User: The target is the DUF6935 domain-containing protein.

Target sequence: MGIFDNIGSPAVQNAQQSSGNRTEDIVFTKLPDNFAEFTALPQAAMDDPFKTAALTVLALCFYPTDKDTCIQMLNFLKGPQPLSTYEQQFLRDRFMDADYVPRSYFSGASPANDYKPSQPYTVRVSENPYSYQDSGYAKLYLQSGGADSPRAVQLRLAKDGKWYLWEQFLLAGIRPPESTDPWA

Starting minibinder sequence: MSKEKKDSKDDSKEEEKKEEKKKEHQEIYYIMYRIKEALWQIQDKLYALLEKYENNPKLSKILREALKIFRIFMRIVRIIQPEMIEILEKQ

Here is the predicted structure of the unmutated complex.
């Protein structure tokens, strides 16, 4: 029950009335260096599921070099339902062969440039007509420079008006950098 | 000493049993995740086809019915998964 009860929230009403055609570029003028800077970002208000979706990319970028900070950031985004031990093991397994994947979601990043983002760091987030079909949930889409189709992030609206990270599907099926591909 | 060795042997057997159980629980989590991932990908493809064929009444109807089925199934999986994780974490 708890914080995920969302009856009567203005954010729930707005989400249920969405047209399903929104696409936004979420811009980060500087990437955070640590957890304190991450939570100080304007997007950390999380009053829009697009903000939480984009922050998920930033948090995942920390895993290869600072796993503990990545987990701390993800738990901030997940709020009342932090990562389980099984979810943490899942992240470890996914990052074993694919530490480039989170930065592939920044504009300008592609296999051809080792997924080096353009400046300013920008994450494009989209919805479709079905994004809000389940009350209290938003399913949003992020486009990787290394995939032909977008990947999903699911957010859940809580009583405090924030959209928390529920589940992300960002770490699968992203082509490796061309420098590591023997057939490129 | 022999007393410590005997206690260590019992602790090792208990640790091996706990590790095997964790591996089984992790496999269950992976199976559920892979099912969700595949269903979301199929749903996304159906949505793309619906956009492409929106002016075909017969095909659009079939695609909308397929999307309803996937929505219902994903709602069920969403209800089950947190309960499974909570149960597994208490084991």
């Amino acid at each position: 029950m708890g914080i995920f009860d969302n009856i009567g929230s203005p954010a729930v009403q707005n989400a249920q009335q969405s047209s399903g055609n929104r696409t936004e570029d979420i811009v980060f003028t500087k990437l955070p260096d640590n957890f304190a800077e991450f939570t100080a970002l304007p997007q950390a208000a999380m009053d829009d599921p697009f903000k939480t979706a984009a922050l998920t990319v930033l948090a995942l970028c920390f895993y290869p070099t600072d796993k503990d900070t990545c987990i701390q950031m993800l738990n901030f985004l997940k709020g009342p339902q932090p990562l389980s031990t099984y979810e943490q093991q899942f992240l470890r397994d996914r990052f074993m062969d694919a530490d480039y994947v989170p930065r592939s979601y920044f504009s300008g990043a592609s296999p051809a440039n080792d997924y080096k983002p353009s400046q300013p760091y920008t994450v494009r987030v989209s919805e479709n007509p079905y994004s809000y079909q389940d009350s209290g949930y938003a399913k949003l889409y992020l486009q990787s420079g290394g995939a032909d189709s977008p990947r999903a992030v699911q957010l859940r609206l809580a009583k405090d008006g924030k959209w928390y990270l529920w589940e992300q599907f960002l770490l699968a099926g992203i082509r490796p950098p061309e420098s590591t591909d023997p057939w490129a | 000493m022999s007393k410590e060795k005997k206690d260590s042997k019992d602790d090792s057997k208990e640790e091996e049993k706990k590790e095997e159980k964790k591996k089984e629980h992790q496999e269950i989590y992976y199976i559920m995740y892979r099912i969700k991932e595949a269903l979301w990908q199929i749903q996304d493809k159906l949505y793309a086809l619906l956009e492409k064929y929106e002016n075909n009444p017969k095909l659009s109807k079939i695609l909308r019915e397929a999307l309803k089925i996937f929505r219902i199934f994903m709602r069920i999986v969403r209800i089950i998964q947190p309960e499974m994780i909570e149960i597994l974490e208490k084991q």

Reply: All structures and binding outcomes here are predictions, not measurements.

User: What happens with Lys36Pro and Gln43Phe in the binder's first helix?

Reply: Lys36 forms a salt bridge with target Glu167 and touches Phe169, while Gln43 grazes target Lys139. The variant is expected to be a weaker binder, so the start remains the working design. No reliable pose emerges. Proline removes the charge and may distort the helix.

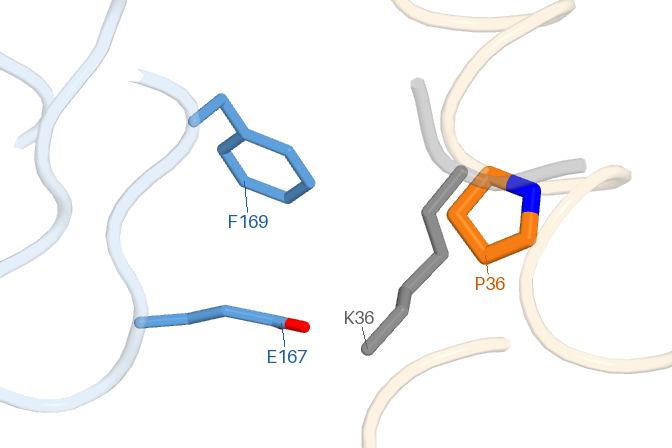
Lys36Pro overlaid on the earlier pose near target Glu167 and Phe169, with the old side chain gray, the new orange and target residues blue. These views use one predicted model apiece and draw its polar contacts as dashes; the text follows the consensus of the predictions, so the two can differ.

User: What about Asp44Ala with Glu89Ala?

Reply: Asp44, in helix one, pairs with target Lys139 and hydrogen-bonds to Tyr141. Glu89, in helix three, touches target Tyr86. A weaker binder is expected, with uncertain placement. Alanine probably cannot sustain those interactions.

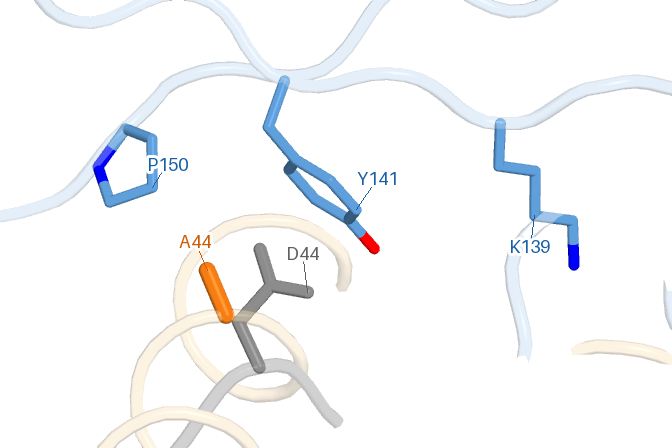
Asp44Ala near target Lys139, Tyr141 and Pro150.

User: And Arg64Tyr with Arg78Val, in helix two?

Reply: Arg64 has no steady partner, whereas Arg78 pairs with target Asp134 and rests against Tyr137. This variant is expected to bind more weakly. Its pose is unresolved, but losing the salt bridge is a plausible cause.

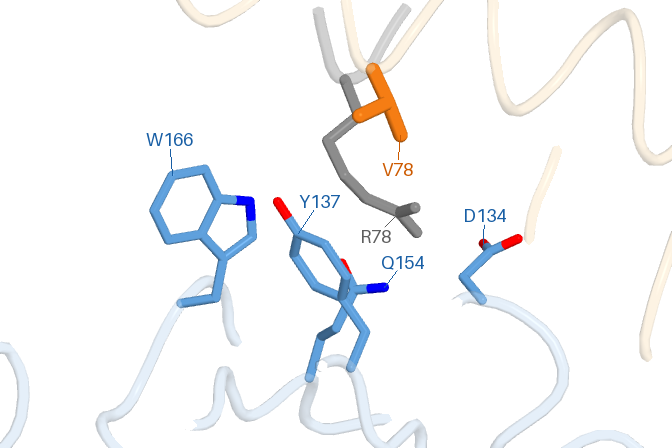
Arg78Val overlaid on the earlier pose near target Asp134 and Tyr137.

User: How do Tyr33Asn and Trp40Glu fare?

Reply: Both first-helix rings touch target Phe169, with Tyr33 also meeting target Phe90 and Trp40 meeting target Lys139. The expectation is a weaker binder, without a dependable pose. Removing both rings may sacrifice too much packing.

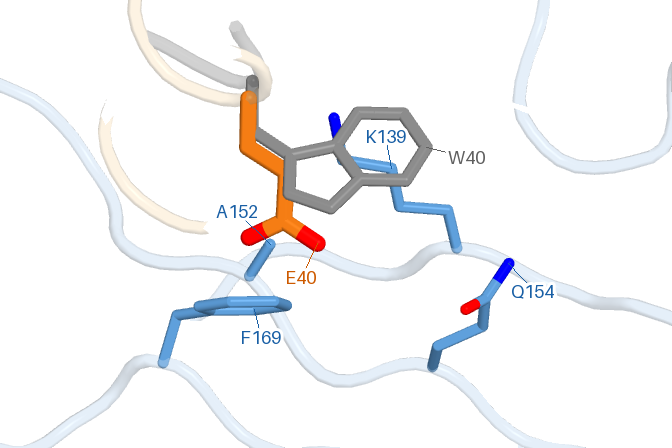
Trp40Glu overlaid on the earlier pose near target Lys139 and Phe169.

User: What about Arg71His and Leu88Ile?

Reply: Arg71, in helix two, touches target Gln133, and Leu88, in helix three, touches target Tyr86. This is expected to be a comparable binder, and neither replacement is kept. His71 adds a hydrogen bond to target Gln133 while Ile88 loses steady contact, so the effects may cancel.

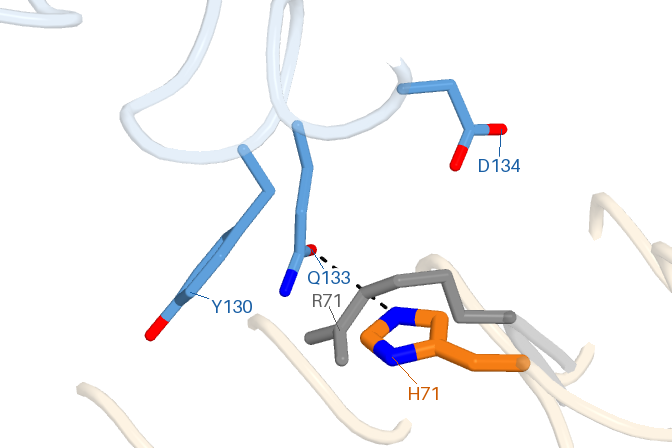
Arg71His near target Tyr130, Gln133 and Asp134.

User: And Gln26Glu with Tyr47Lys, in helix one?

Reply: Gln26 hydrogen-bonds to the backbone of target Tyr86 and touches Gln89, while Tyr47 lies against target Tyr130. Weaker binding is expected. No pose is trustworthy, though the new charges may suit these uncharged partners poorly.

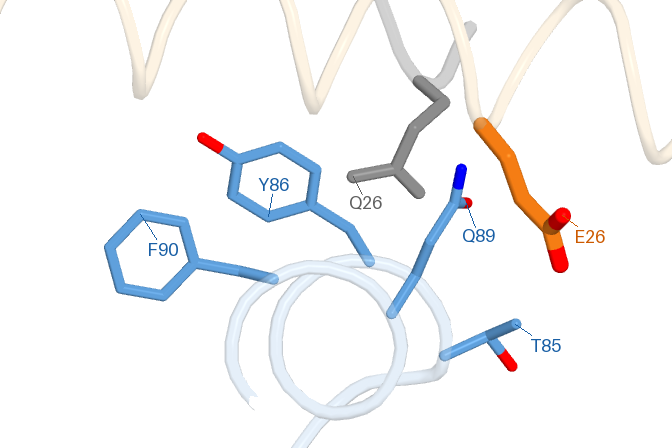
Gln26Glu near target Tyr86 and Gln89.

User: What do Arg75Met and Arg78Tyr do?

Reply: Both second-helix arginines form salt bridges with target Asp134. The variant is expected to be a weaker binder. It cannot be placed reliably, perhaps because neither replacement complements that negative charge.

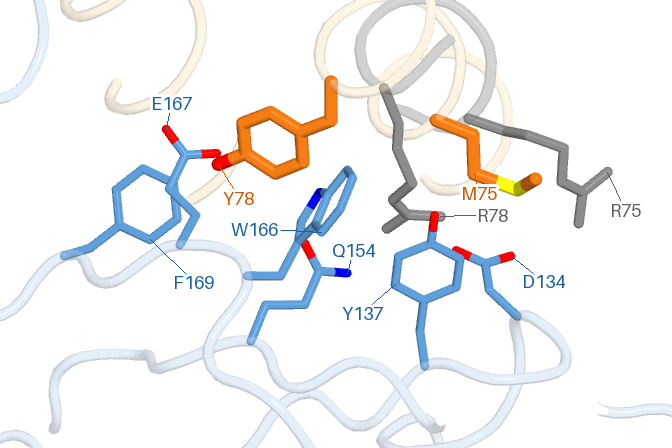
Arg75Met and Arg78Tyr overlaid on the earlier pose near target Asp134 and Tyr137.

User: How about Leu88Phe with Glu89Leu?

Reply: Both original residues sit against target Tyr86. A weaker binder is expected here, with no settled pose. Extra hydrophobicity alone apparently does not improve the fit of helix three.

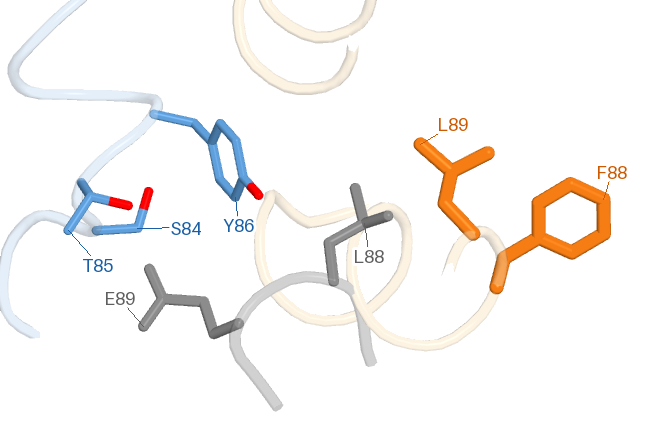
Leu88Phe and Glu89Leu overlaid on the earlier pose near target Tyr86.

User: And Arg71Lys with Arg78Ala?

Reply: Arg71 touches target Gln133, and Arg78 meets target Asp134 and Tyr137. The pair is expected to weaken binding. Placement is uncertain, but lysine preserves charge, making the loss of Arg78 the likelier explanation.

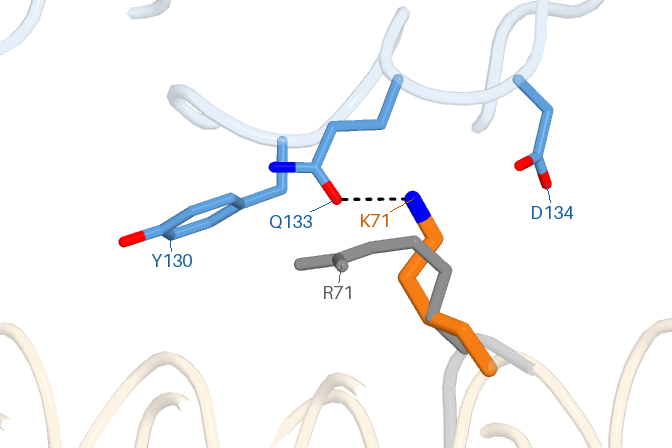
Arg71Lys near target Gln133 and Asp134.

User: What about Gln43His and Arg78Phe?

Reply: Gln43 only brushes target Lys139, while Arg78 pairs with target Asp134. This is expected to be a weaker binder, so the working design is still the start. No convincing pose appears, possibly because phenylalanine cannot replace the salt bridge.

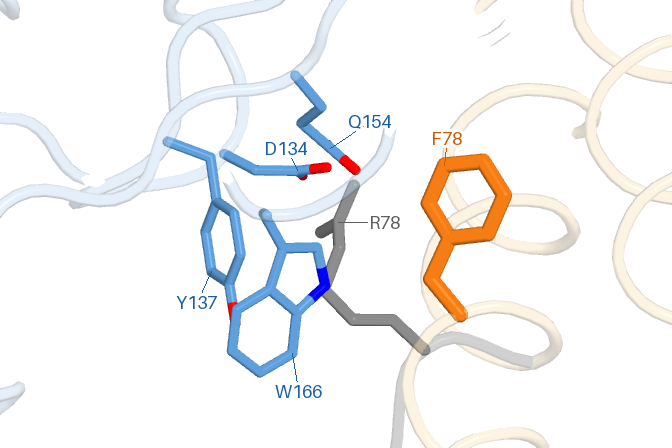
Arg78Phe overlaid on the earlier pose near target Asp134 and Tyr137.

User: What happens with Met74His and Met84Lys?

Reply: These methionines, in helices two and three, have no steady target contact. The variant is expected to be a stronger binder and becomes the working design. Neither new residue makes steady contact either, so direct interactions do not explain the gain. Helix three may settle differently: binder Pro82 and Glu86 now meet target Tyr86 as binder Leu88 leaves it, and binder Glu83 hydrogen-bonds to target Ser84.

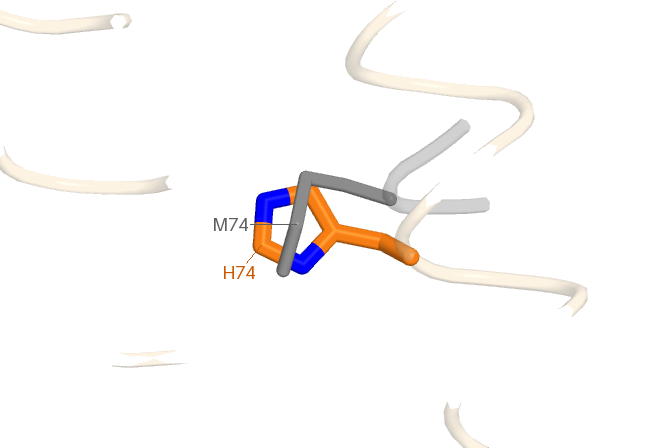
Met74His, with no target residue close enough to draw.

User: And Tyr33Lys with Tyr47Val?

Reply: Tyr33 rests on target Phe90 and Phe169, and Tyr47 on target Asn128 and Tyr130. A stronger binder is expected, and both replacements carry forward. Each keeps those partners, while Lys33 adds a salt bridge to target Glu167 and a hydrogen bond to the Gln168 backbone. Lysine plausibly combines packing along its carbon chain with pairing at its charged tip, although its contribution is not isolated.

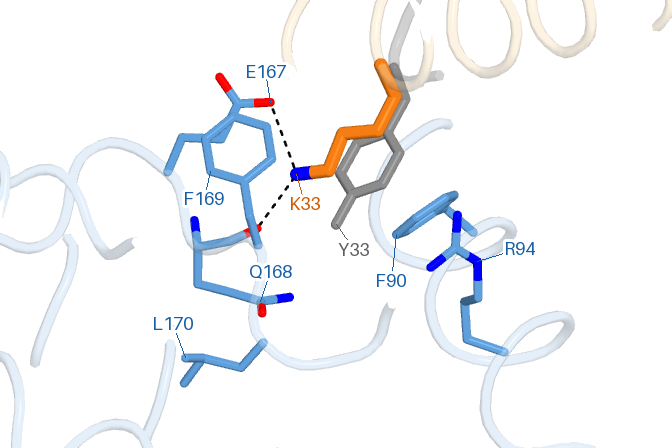
Tyr33Lys near target Phe90, Glu167, Gln168 and Phe169.

User: What about Met1Asn, Trp40Asn, Gln41Ile and Asp44Tyr together?

Reply: Met1, in a loop, and Gln41, in helix one, lack steady partners. Trp40 touches target Lys139 and Phe169, and Asp44 engages target Lys139 and Tyr141. This variant is expected to be a stronger binder, and all four join the working design.

Asn40 retains the tryptophan's partners, hydrogen-bonds to target Lys139 and reaches Ala152. Ile41 meets target Arg151, Tyr44 lies against target Tyr141 and Pro150, and Asn1 stays free. Binder Gln43 also gains a hydrogen bond to target Lys139. Broader packing and new hydrogen bonds may outweigh the lost salt bridge, but no single replacement can take the credit.

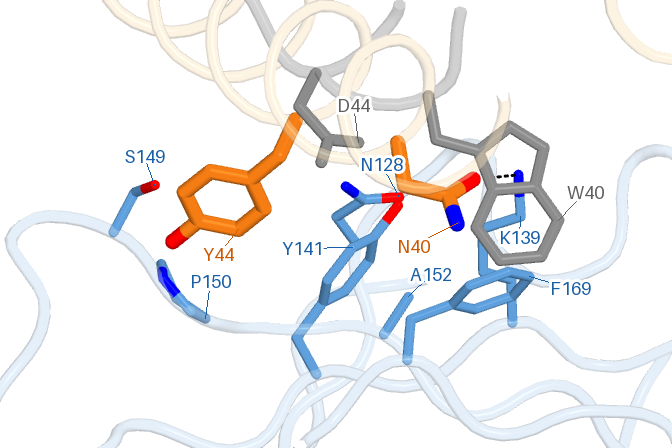
Trp40Asn and Asp44Tyr near target Lys139, Tyr141, Pro150 and Phe169.

User: How do Tyr29Glu and Arg78Leu fare?

Reply: Tyr29, in helix one, contacts target Tyr86, Glu87 and Phe90. Arg78 now only skims target Asp134 and nearby residues. The expectation is a weaker binder, so neither is kept. Glu29 retains only target Tyr86, Leu78 has no steady partner, and binder Pro82 and Glu83 lose interactions. Replacing a ring with an acid near target Glu87 probably contributes.

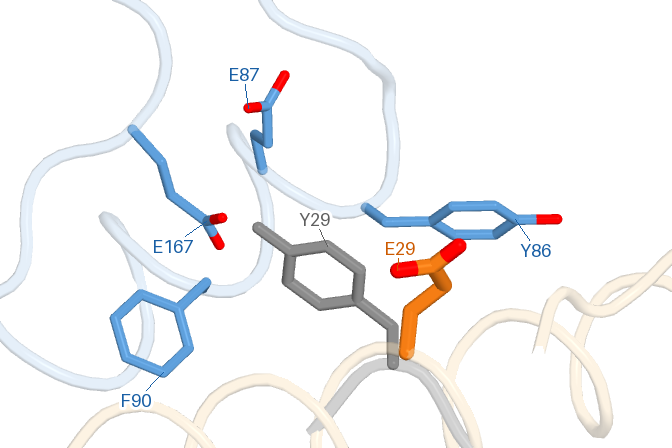
Tyr29Glu near target Tyr86, Glu87 and Phe90.

User: And Gln26Lys with Asn40Tyr?

Reply: Gln26 touches target Tyr86 and Gln89, while Asn40 sits against target Lys139, Ala152 and Phe169. This is expected to be a much weaker binder. The pose changes, putting Lys26 against target Trp183 and Tyr40 among target Phe90, Asp93, Arg94 and Asp97. Size alone is a doubtful explanation, since tryptophan fits position 40 in earlier designs; losing asparagine's hydrogen bond may matter.

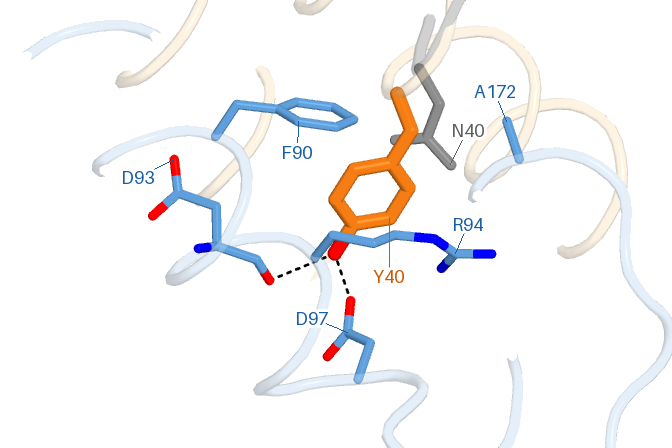
Asn40Tyr near target Phe90, Asp93 and Asp97, with the old binder overlaid on the new pose.

User: What about Glu37Asp, Asn40Tyr, Lys45Ile and Glu83Gln?

Reply: In helix one, Glu37 pairs with target Arg94, Asn40 hydrogen-bonds to target Lys139, and Lys45 grazes target Ser149. Glu83 bonds to target Ser84. Far weaker binding is expected, with no reliable pose. Tyr40 is again suspect, though the shorter Asp37 may also struggle to reach its partner.

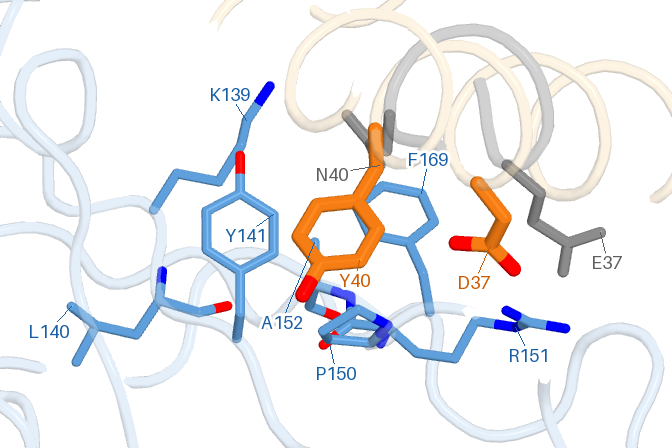
Asn40Tyr and Glu37Asp overlaid on the earlier pose near target Lys139 and Phe169.

User: And Lys33Val, Glu37Val, Ile41Tyr and Glu83Tyr?

Reply: The original residues engage target Glu167, Arg94, Arg151 and Ser84, respectively. A much weaker binder is expected, and its placement is unresolved. The valines cannot form the salt bridges and may also destabilize the helix.

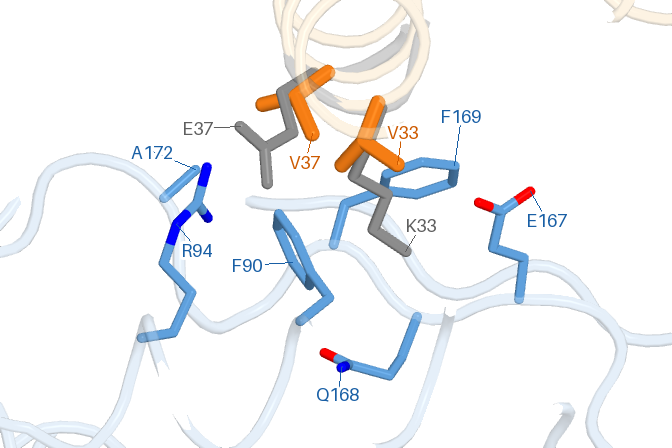
Lys33Val and Glu37Val overlaid on the earlier pose near target Arg94, Glu167 and Phe169.

User: Which design is best overall, and what does this target want?

Reply: The working design carrying Met1Asn, Tyr33Lys, Trp40Asn, Gln41Ile, Asp44Tyr, Tyr47Val, Met74His and Met84Lys is expected to be a far stronger binder than the start, with a confidently predicted interface.

Its sequence: NSKEKKDSKDDSKEEEKKEEKKKEHQEIYYIMKRIKEALNIIQYKLVALLEKYENNPKLSKILREALKIFRIFHRIVRIIQPEKIEILEKQ

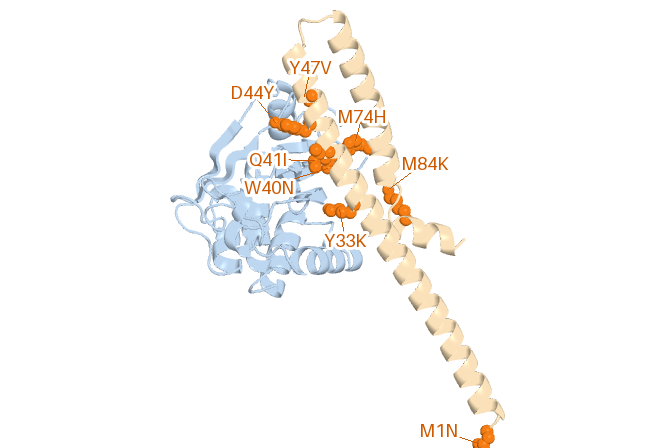
The final complex, with the target pale blue, the binder pale orange and changed side chains as orange spheres.

The predictions favor a first helix that mixes packing with matched polar groups. For packing, binder Tyr29 and Tyr30 cover the target's Tyr86 and Phe90 patch, while binder Ile41, Tyr44 and Val47 meet target Arg151, Tyr141 and Tyr130. For polar pairing, they favor lysines at 33 and 36 facing target Glu167, glutamate at 37 facing target Arg94, and asparagine at 40 beside target Lys139. Second-helix arginines near target Asp134 and third-helix hydrogen bonds to target Ser84 and Tyr86 add support.

Because the replacements come in groups, individual preferences remain inferences. The predictions favor avoiding proline within helix one, an acid at 29, tyrosine at 40, and the removal of salt bridges without compensating contacts.